Tuning a minibinder against a gamma-glutamylcyclotransferase AIG2-like protein

The starting design is a 65-residue helical minibinder that rests its first and third helices against the target, a gamma-glutamylcyclotransferase AIG2-like domain-containing protein from Oryzomicrobium. All structures and binding changes described here come from computational prediction, not measurement.

Target: MTPPPLAPSSPRLRVFAYGSLMNPASAERALQRPLTAHEVQAVELPGYVRVWDSRHRVFSEQLGRESDAAFLNLAEAPGETVNGMLYTVSGAELARLAAREKGYAAVDVGPALGFAAAEPVWTFIDRRGLGDGADCIFLEAYEAKVLSACAPLGEAFLARYRATTRTPAAQLPRVPGAYRFVDPVQRSLT

Starting binder: MSIVQILTFMFELHEEIMAGDKEAQEKTFKELQDFVKEALKTASEEDKKNILETFEVIAKYYREN

The two are predicted to dock like this:
Amino acid sequence: MTPPPLAPSSPRLRVFAYGSLMNPASAERALQRPLTAHEVQAVELPGYVRVWDSRHRVFSEQLGRESDAAFLNLAEAPGETVNGMLYTVSGAELARLAAREKGYAAVDVGPALGFAAAEPVWTFIDRRGLGDGADCIFLEAYEAKVLSACAPLGEAFLARYRATTRTPAAQLPRVPGAYRFVDPVQRSLT
Amino acid sequence: MSIVQILTFMFELHEEIMAGDKEAQEKTFKELQDFVKEALKTASEEDKKNILETFEVIAKYYREN
């Protein structure tokens, strides 16, 4: 006699973070609650690479003015993989994250990670890219924030971050110093 | 399952907002409202709370955009 099947758990909602939210502390701040160990997992996402081609408006303290800046994004890349962090979230939490991702499309990458259709894994991709790239800068403080996100995840994770991130375009001026998003919604959620 | 479909409506609404398609936005939000009304009829008390909290976030987002 076969044992009775275990009752299925409620569908789990997940988000794949590939930028500054890879730091679990940053994710806890964004979610406004602590995360348990079962809600946090390092993963490798097939079919994508990390690229510096999402464009957002910032105020740069070094420049003393507003500028567009290049931020991390994902690009489809068959045969490649990208590392990142998987967080388990509620529906309301995922909706709040999505609301701050103006200009990003939500993409279900669950199948690529081996999850069933009822267990989506959402990530946010900017399908617009840099456009012509004019007057776009590279923020050293944002890069440092992302690298700090990788540090507590260990040397192996950092090595994978570097191996799965394409270098930013060489013509982007590198600008040090503090910055803030011009859009208050982006500022208030970081 | 209901939360997944609710979020799918939000992602559709988000793209319609970015495209400036007001007619599509109104249709999508109406469909979301109808889906939520139906889902609440059979939801457990815990599921009702999750559904309503998620819907309120989406409604606020739509109202602000």
């Amino acid at each position: 006699m076969t044992p009775p099947p275990l009752a299925p758990s409620s569908p789990r909602l997940r988000v794949f973070a590939y930028g500054s939210l890879m730091n679990p502390a940053s994710a806890e701040r964004a979610l406004q609650r602590p995360l348990t160990a079962h809600e946090v997992q390092a993963v490798e996402l097939p079919g994508y690479v990390r690229v510096w081609d999402s464009r957002h408006r910032v105020f740069s303290e070094q420049l003393g003015r507003e500028s567009d800046a290049a931020f991390l994004n994902l690009a489809e890349a068959p045969g490649e993989t990208v590392n990142g962090m998987l967080y388990t979230v509620s529906g309301a939490e995922l909706a709040r994250l999505a609301a701050r991702e103006k200009g990003y499309a939500a993409v279900d990458v669950g199948p690529a990670l081996g999850f069933a259709a009822a267990e989506p894994v959402w990530t946010f991709i900017d399908r617009r890219g840099l456009g012509d790239g004019a007057d776009c800068i590279f923020l050293e403080a944002y890069e440092a924030k992302v690298l700090s996100a990788c540090a507590p995840l260990g040397e192996a994770f950092l090595a994978r971050y570097r191996a799965t991130t394409r270098t930013p375009a060489a013509q982007l001026p590198r600008v040090p110093g503090a910055y803030r998003f011009v859009d208050p919604v982006q500022r208030s959620l970081t | 399952m209901s939360i997944v479909q609710i979020l799918t409506f939000m992602f559709e609404l988000h793209e319609e907002i970015m495209a400036g398609d007001k007619e599509a936005q109104e249709k999508t939000f109406k469909e979301l409202q109808d889906f939520v009304k139906e889902a609440l009829k059979t939801a457990s008390e815990e599921d009702k709370k999750n559904i309503l909290e998620t819907f309120e976030v989406i409604a606020k987002y739509y109202r602000e955009n």

On the binder's first helix, Leu7, Met10 and Phe11 lie along the target helix bearing Gly91 to Ala99, with Phe11 also reaching strand residues Ala106 and Trp122. On the third, Thr54, Val57 and Tyr61 follow the same target helix. Each variant mutates the binder and is compared with the baseline, the best design so far.

1. Binder Val57 sits against target Ala92, Ala95 and Arg96. How would p.Val57Lys change the binder's engagement with the target? It is predicted to weaken engagement greatly, and no reliable bound arrangement emerges. A long, positive side chain probably fits poorly against small alanines and beside an arginine.

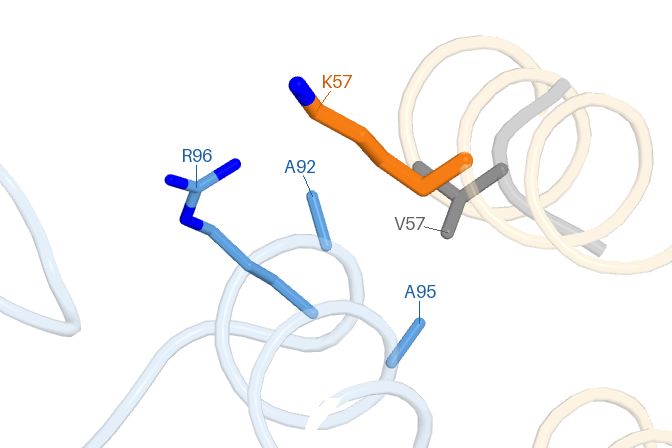
The p.Val57Lys site with target Ala92, Ala95 and Arg96; in close-ups the old side chain is gray, the new one orange and the target's residues blue. Each close-up shows one of several predicted models, with close polar atoms joined by dashes; only those that persist from model to model count as bonds in the text.

2. Binder His14, on the first helix, hydrogen-bonds to the backbone of target Tyr104. Assuming p.His14Phe were built, would it beat the baseline? Most likely yes, by a wide predicted margin. Phe14 lies on target Ala98 and Ala99, which binder Met10 no longer touches, while binder Leu7 leaves target Ala95. Covering alanine methyl groups with a nonpolar ring seems worth more than the hydrogen bond. The mutation is carried forward.

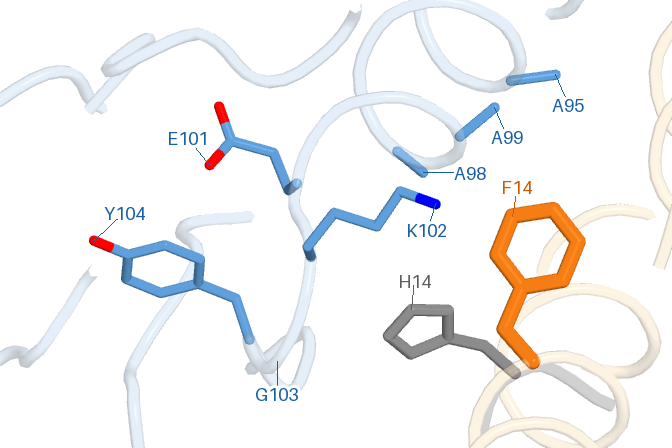
The p.His14Phe site with target Ala95, Ala98, Ala99 and Glu101 through Tyr104.

3. Binder Phe11 now nestles among target Leu94, Ala106 and Trp122. What does p.Phe11Tyr do to the interaction? It loosens it sharply in the prediction. Tyr11 keeps target Ala106 and Trp122 but trades Leu94 for Ala98 and Phe124, and binder Leu7 loses target Leu13. This hydrophobic pocket may have neither room nor a partner for a hydroxyl.

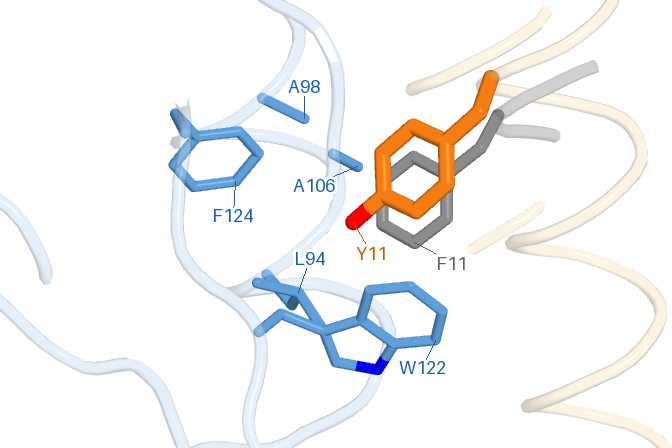
The p.Phe11Tyr site with target Leu94, Ala98, Ala106, Trp122 and Phe124.

4. Binder Thr54 touches target Gly91 and hydrogen-bonds to the backbone of Ala92. Is p.Thr54Glu a weaker or stronger partner? Much weaker, the modelling suggests, and its placement on the target becomes uncertain. Glutamate lacks threonine's hydroxyl and is probably too long for such a close approach.

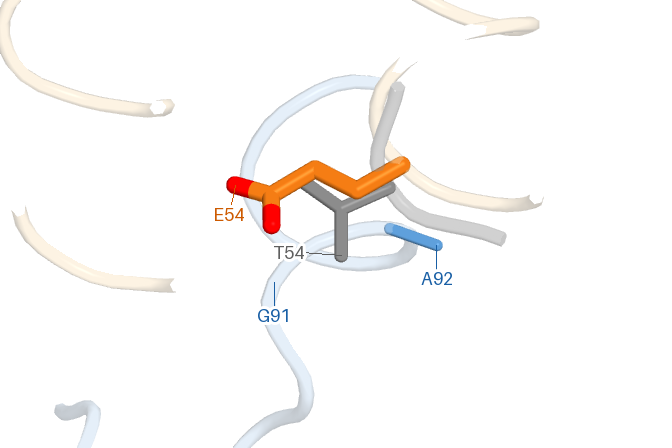
The p.Thr54Glu site with target Gly91 and Ala92.

5. Binder Asn50, on the third helix, hydrogen-bonds to target Ser10. How would p.Asn50Glu change engagement? It is predicted to strengthen it. Glu50 bonds to the backbone of target Gly91, where a helix begins and exposed amide groups may welcome a negative charge. Binder Asp47 takes over target Ser10 and binder Met18 reaches target Gly103, though binder Val57 loses target Ala92. Glu50 joins Phe14 in the baseline.

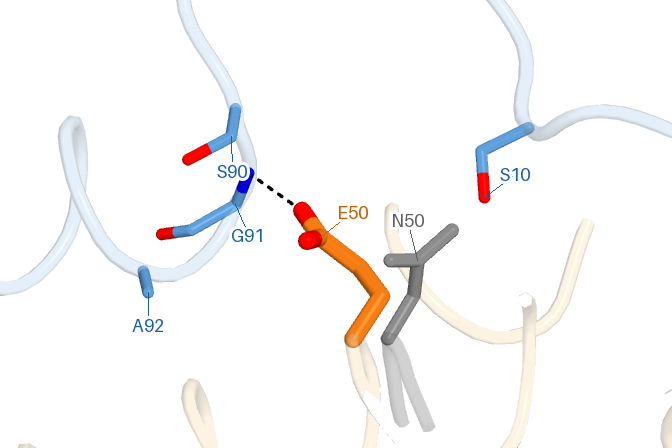
The p.Asn50Glu site with target Ser10, Ser90, Gly91 and Ala92.

6. Near the start of the binder, Ile3 touches target Leu13. Would p.Ile3Met bind better than the baseline? Probably not; they are predicted to be even. Met3 moves to target Gly91. Binder Phe11 gains target Ala98, and binder Glu53 meets target Ala92 and forms a salt bridge with Arg96, but binder Asp47 loses its hydrogen bond. The changes may offset one another, and Ile3 stays.

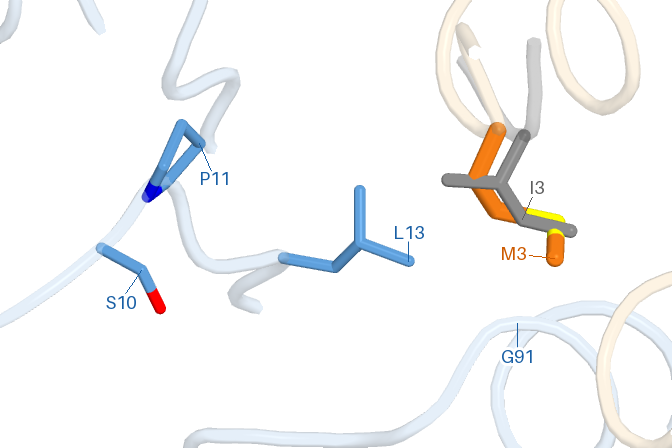
The p.Ile3Met site with target Ser10, Pro11, Leu13 and Gly91.

7. Binder Val57 currently touches target Ala95 and Arg96. What does p.Val57Leu do to the interaction? The modelled interaction loosens greatly. Leu57 keeps both neighbors and adds target Ala92, while the bond from binder Asp47 to target Ser10 disappears. Since lysine also fares poorly, length is a likely problem: a longer side chain may prop the helices apart.

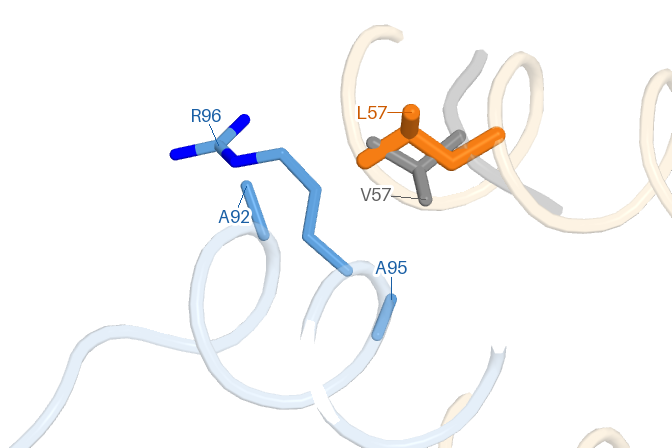
The p.Val57Leu site with target Ala92, Ala95 and Arg96.

8. Binder Val4, on the first helix, rests on target loop residue Pro120. Is p.Val4Met a weaker or stronger partner? Weaker, by prediction. Met4 still touches that proline, binder Met10 regains target Ala98, and binder Asp47 loses target Ser10. These contacts offer no clear explanation.

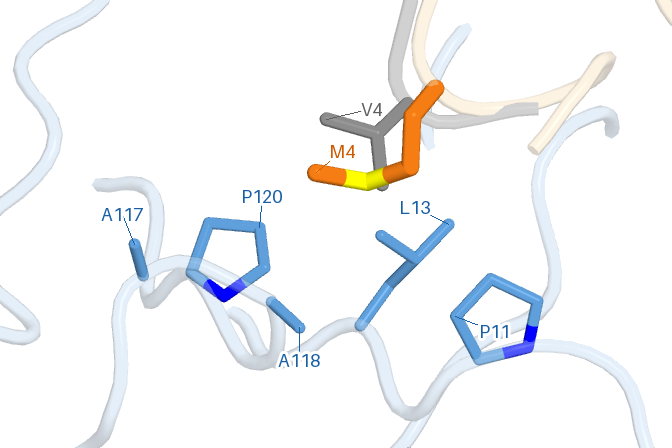
The p.Val4Met site with target Pro11, Leu13, Ala117, Ala118 and Pro120.

9. In the present baseline, binder Phe11 is surrounded by target Leu94, Ala106, Trp122 and Phe124. How would p.Phe11Trp change engagement? Predicted engagement falls steeply, leaving no dependable placement for the binder. Together with the tyrosine result, this suggests a pocket with little room beyond a phenyl ring.

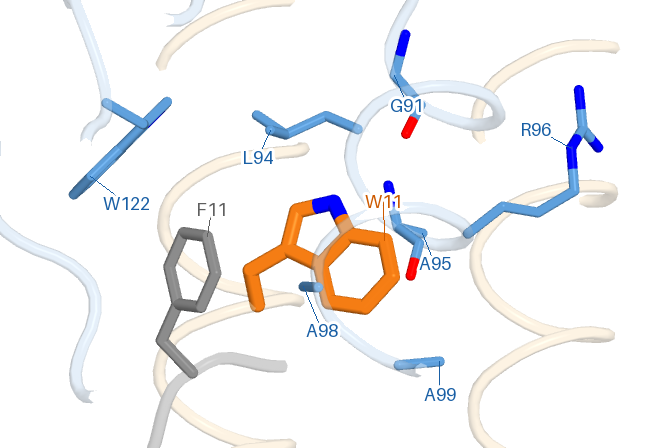
The p.Phe11Trp variant laid onto the earlier design's pose, with target Gly91, Leu94, Ala95, Arg96, Ala98, Ala99 and Trp122.

10. Binder Asp47, on the third helix, hydrogen-bonds to target Ser10. Would p.Asp47Val outdo the baseline? Probably not; their predicted binding is about equal. Val47 makes no lasting target contact, so this bond to a loop seems to contribute little. Asp47 stays.

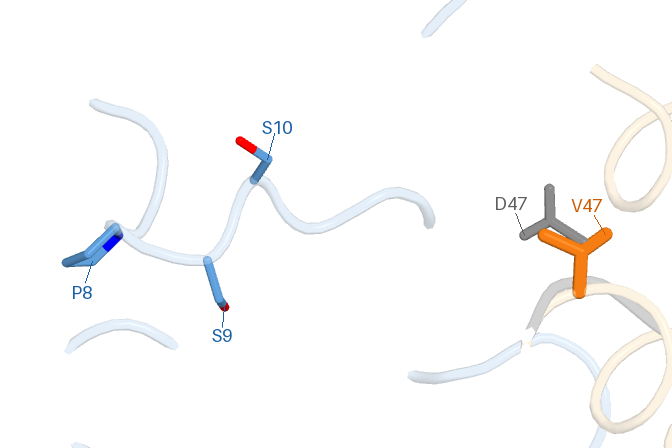
The p.Asp47Val site with target Pro8, Ser9 and Ser10.

11. Binder Phe9 lies on the first helix but has no consistent contact with the target. What does p.Phe9Arg do to the interaction? It is predicted to tighten it. Arg9 also stays clear of the target, but the binder settles differently. Its Thr8, Phe11 and Phe14 gain target Pro120, Ala98 and Ala95, respectively, while its Met1, Val4 and Leu7 lose their hold on target Pro11, Pro120 and Leu94. The benefit is presumably indirect, and the contacts do not reveal its cause. Arg9 is carried forward with Phe14 and Glu50.

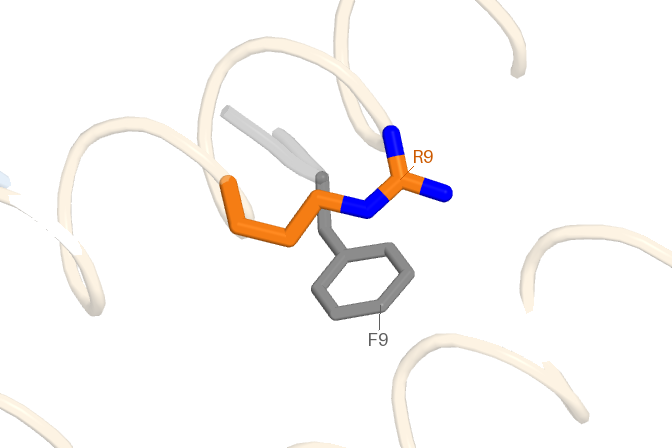
The p.Phe9Arg site, with the old binder laid onto the new pose and no target residue near enough to draw.

12. Binder Glu26, on the second helix, has no steady partner on the target. Is p.Glu26Lys weaker or stronger? Apparently neither, in the prediction. Lys26 finds no partner either, so the charge reversal is probably too remote to matter. The baseline stands.

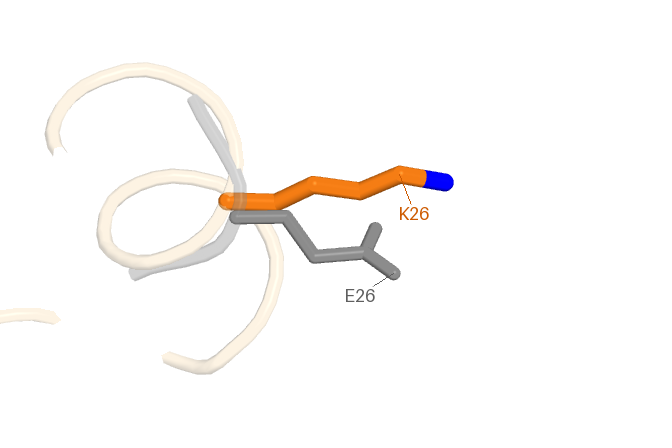
The p.Glu26Lys site, with no target residue near enough to draw.

13. Binder Met18, on the first helix, now touches target Ala98. How would p.Met18Lys change engagement? Predicted engagement is essentially unchanged. Lys18 keeps that contact and hydrogen-bonds to the same alanine's backbone, while binder Phe14 gains target Ala98 and Ala99. Lysine's hydrocarbon stem may simply stand in for methionine. Met18 stays.

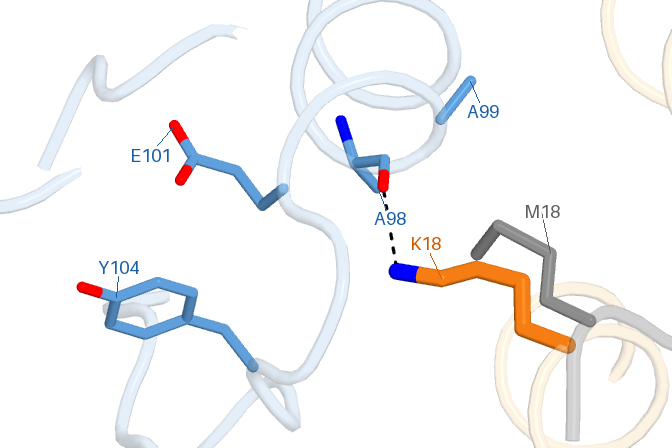
The p.Met18Lys site with target Ala98, Ala99, Glu101 and Tyr104.

14. Since the binder's shift, its Val4 only grazes target Arg12, Leu13, Ala118 and Pro120. If p.Val4Leu were built, would it beat the baseline? Probably not; the prediction has them level. Leu4 reaches target Leu13 and Glu119, but contacts at this edge seem to add little. Val4 stays.

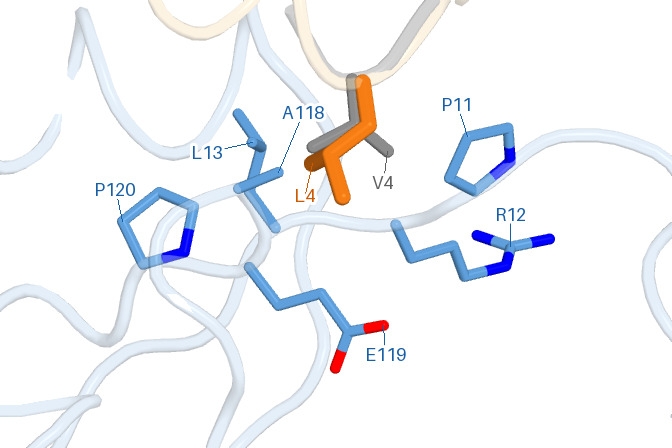
The p.Val4Leu site with target Pro11, Arg12, Leu13, Ala118, Glu119 and Pro120.

15. Binder Glu15, on the first helix, leans on target Ala106 and hydrogen-bonds to its backbone. What does p.Glu15Met do to the interaction? Nothing notable; the modelled interaction holds. Met15 keeps the contact without the bond, which suggests that the bond is dispensable. The baseline retains Glu15.

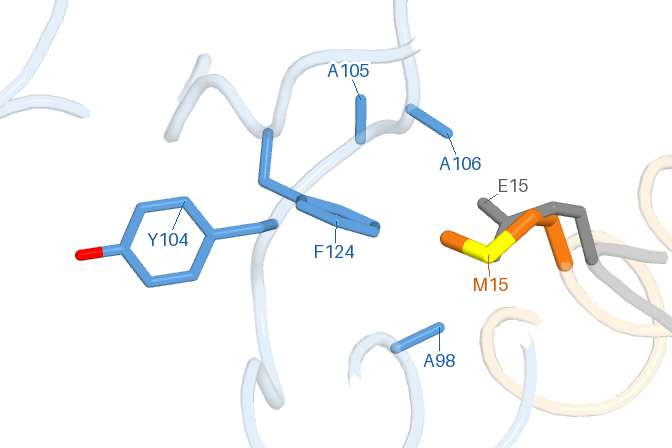
The p.Glu15Met site with target Ala98, Tyr104, Ala105, Ala106 and Phe124.

16. In the shifted arrangement, binder Phe11 contacts target Leu94, Ala98, Ala106, Trp122 and Phe124. Is p.Phe11Tyr a weaker or stronger partner on this baseline? It is predicted to be much weaker. Tyr11 loses target Phe124, and binder Glu15 loses its bond to target Ala106. Again the pocket seems unable to accommodate a larger, more polar ring.

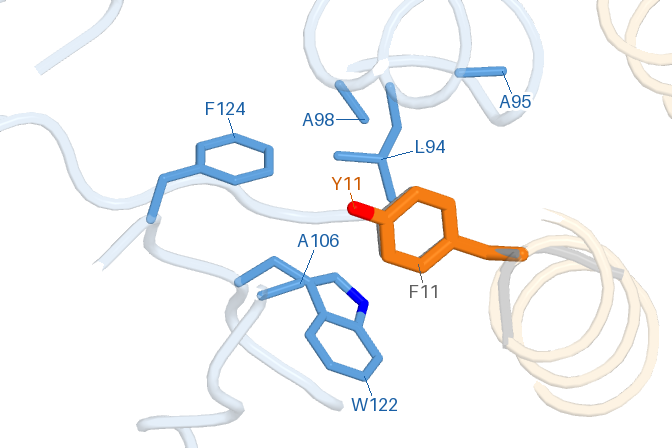
The p.Phe11Tyr site with target Leu94, Ala95, Ala98, Ala106, Trp122 and Phe124.

17. Binder Glu46, on the third helix, hydrogen-bonds to target Ser9. How would p.Glu46Asp change engagement? It leaves predicted engagement about where it was. The shorter Asp46 has no stable target contact, again suggesting that bonds to this loop count for little. Glu46 stays.

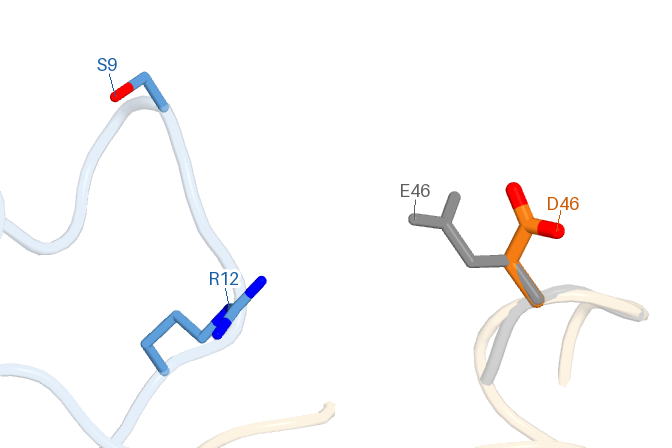
The p.Glu46Asp site with target Ser9 and Arg12.

The best design overall is p.Phe9Arg/p.His14Phe/p.Asn50Glu. It has a confidently modelled interface and is predicted to bind far better than the start.

Final binder: MSIVQILTRMFELFEEIMAGDKEAQEKTFKELQDFVKEALKTASEEDKKEILETFEVIAKYYREN

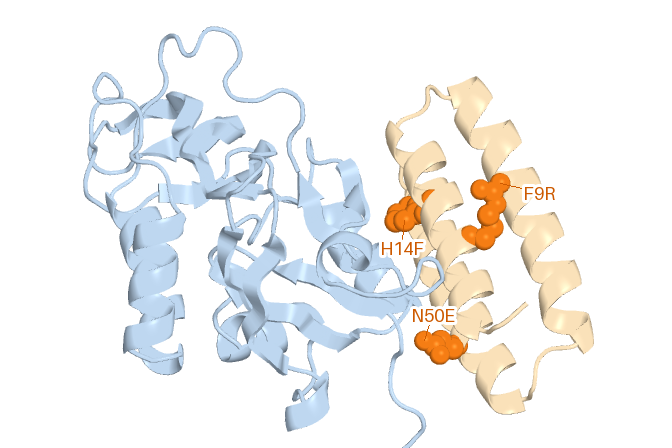
The final complex, with the target pale blue, the binder pale orange and the side chains that differ from the start as orange spheres.

The predictions favor a binder that closely covers the target's alanine-rich helix and the hydrophobic pocket beside it. Binder position 11 wants phenylalanine among target Leu94, Ala98, Ala106, Trp122 and Phe124; avoid tyrosine and tryptophan. Position 14 does much better with phenylalanine than histidine, ending up on target Ala95. On the third helix, compact side chains are favored: Thr54 at target Gly91 and Ala92, and Val57 against target Ala92, Ala95 and Arg96. Avoid glutamate at 54 and lysine or leucine at 57. Binder Leu7, Thr8 and Tyr61 add contacts with target Leu13, Pro120 and Ala99, respectively, although alternatives to them are untested.

The predictions also prefer glutamate at binder position 50 and arginine at 9, though neither holds a steady target contact in the final model. The rim is more forgiving: the mutations tried at binder positions 3, 15, 18, 46 and 47 change little, while position 4 tolerates leucine on one baseline and suffers with methionine on another. Overall, a close fit at the center appears to matter more than extra contacts or hydrogen bonds around the edge.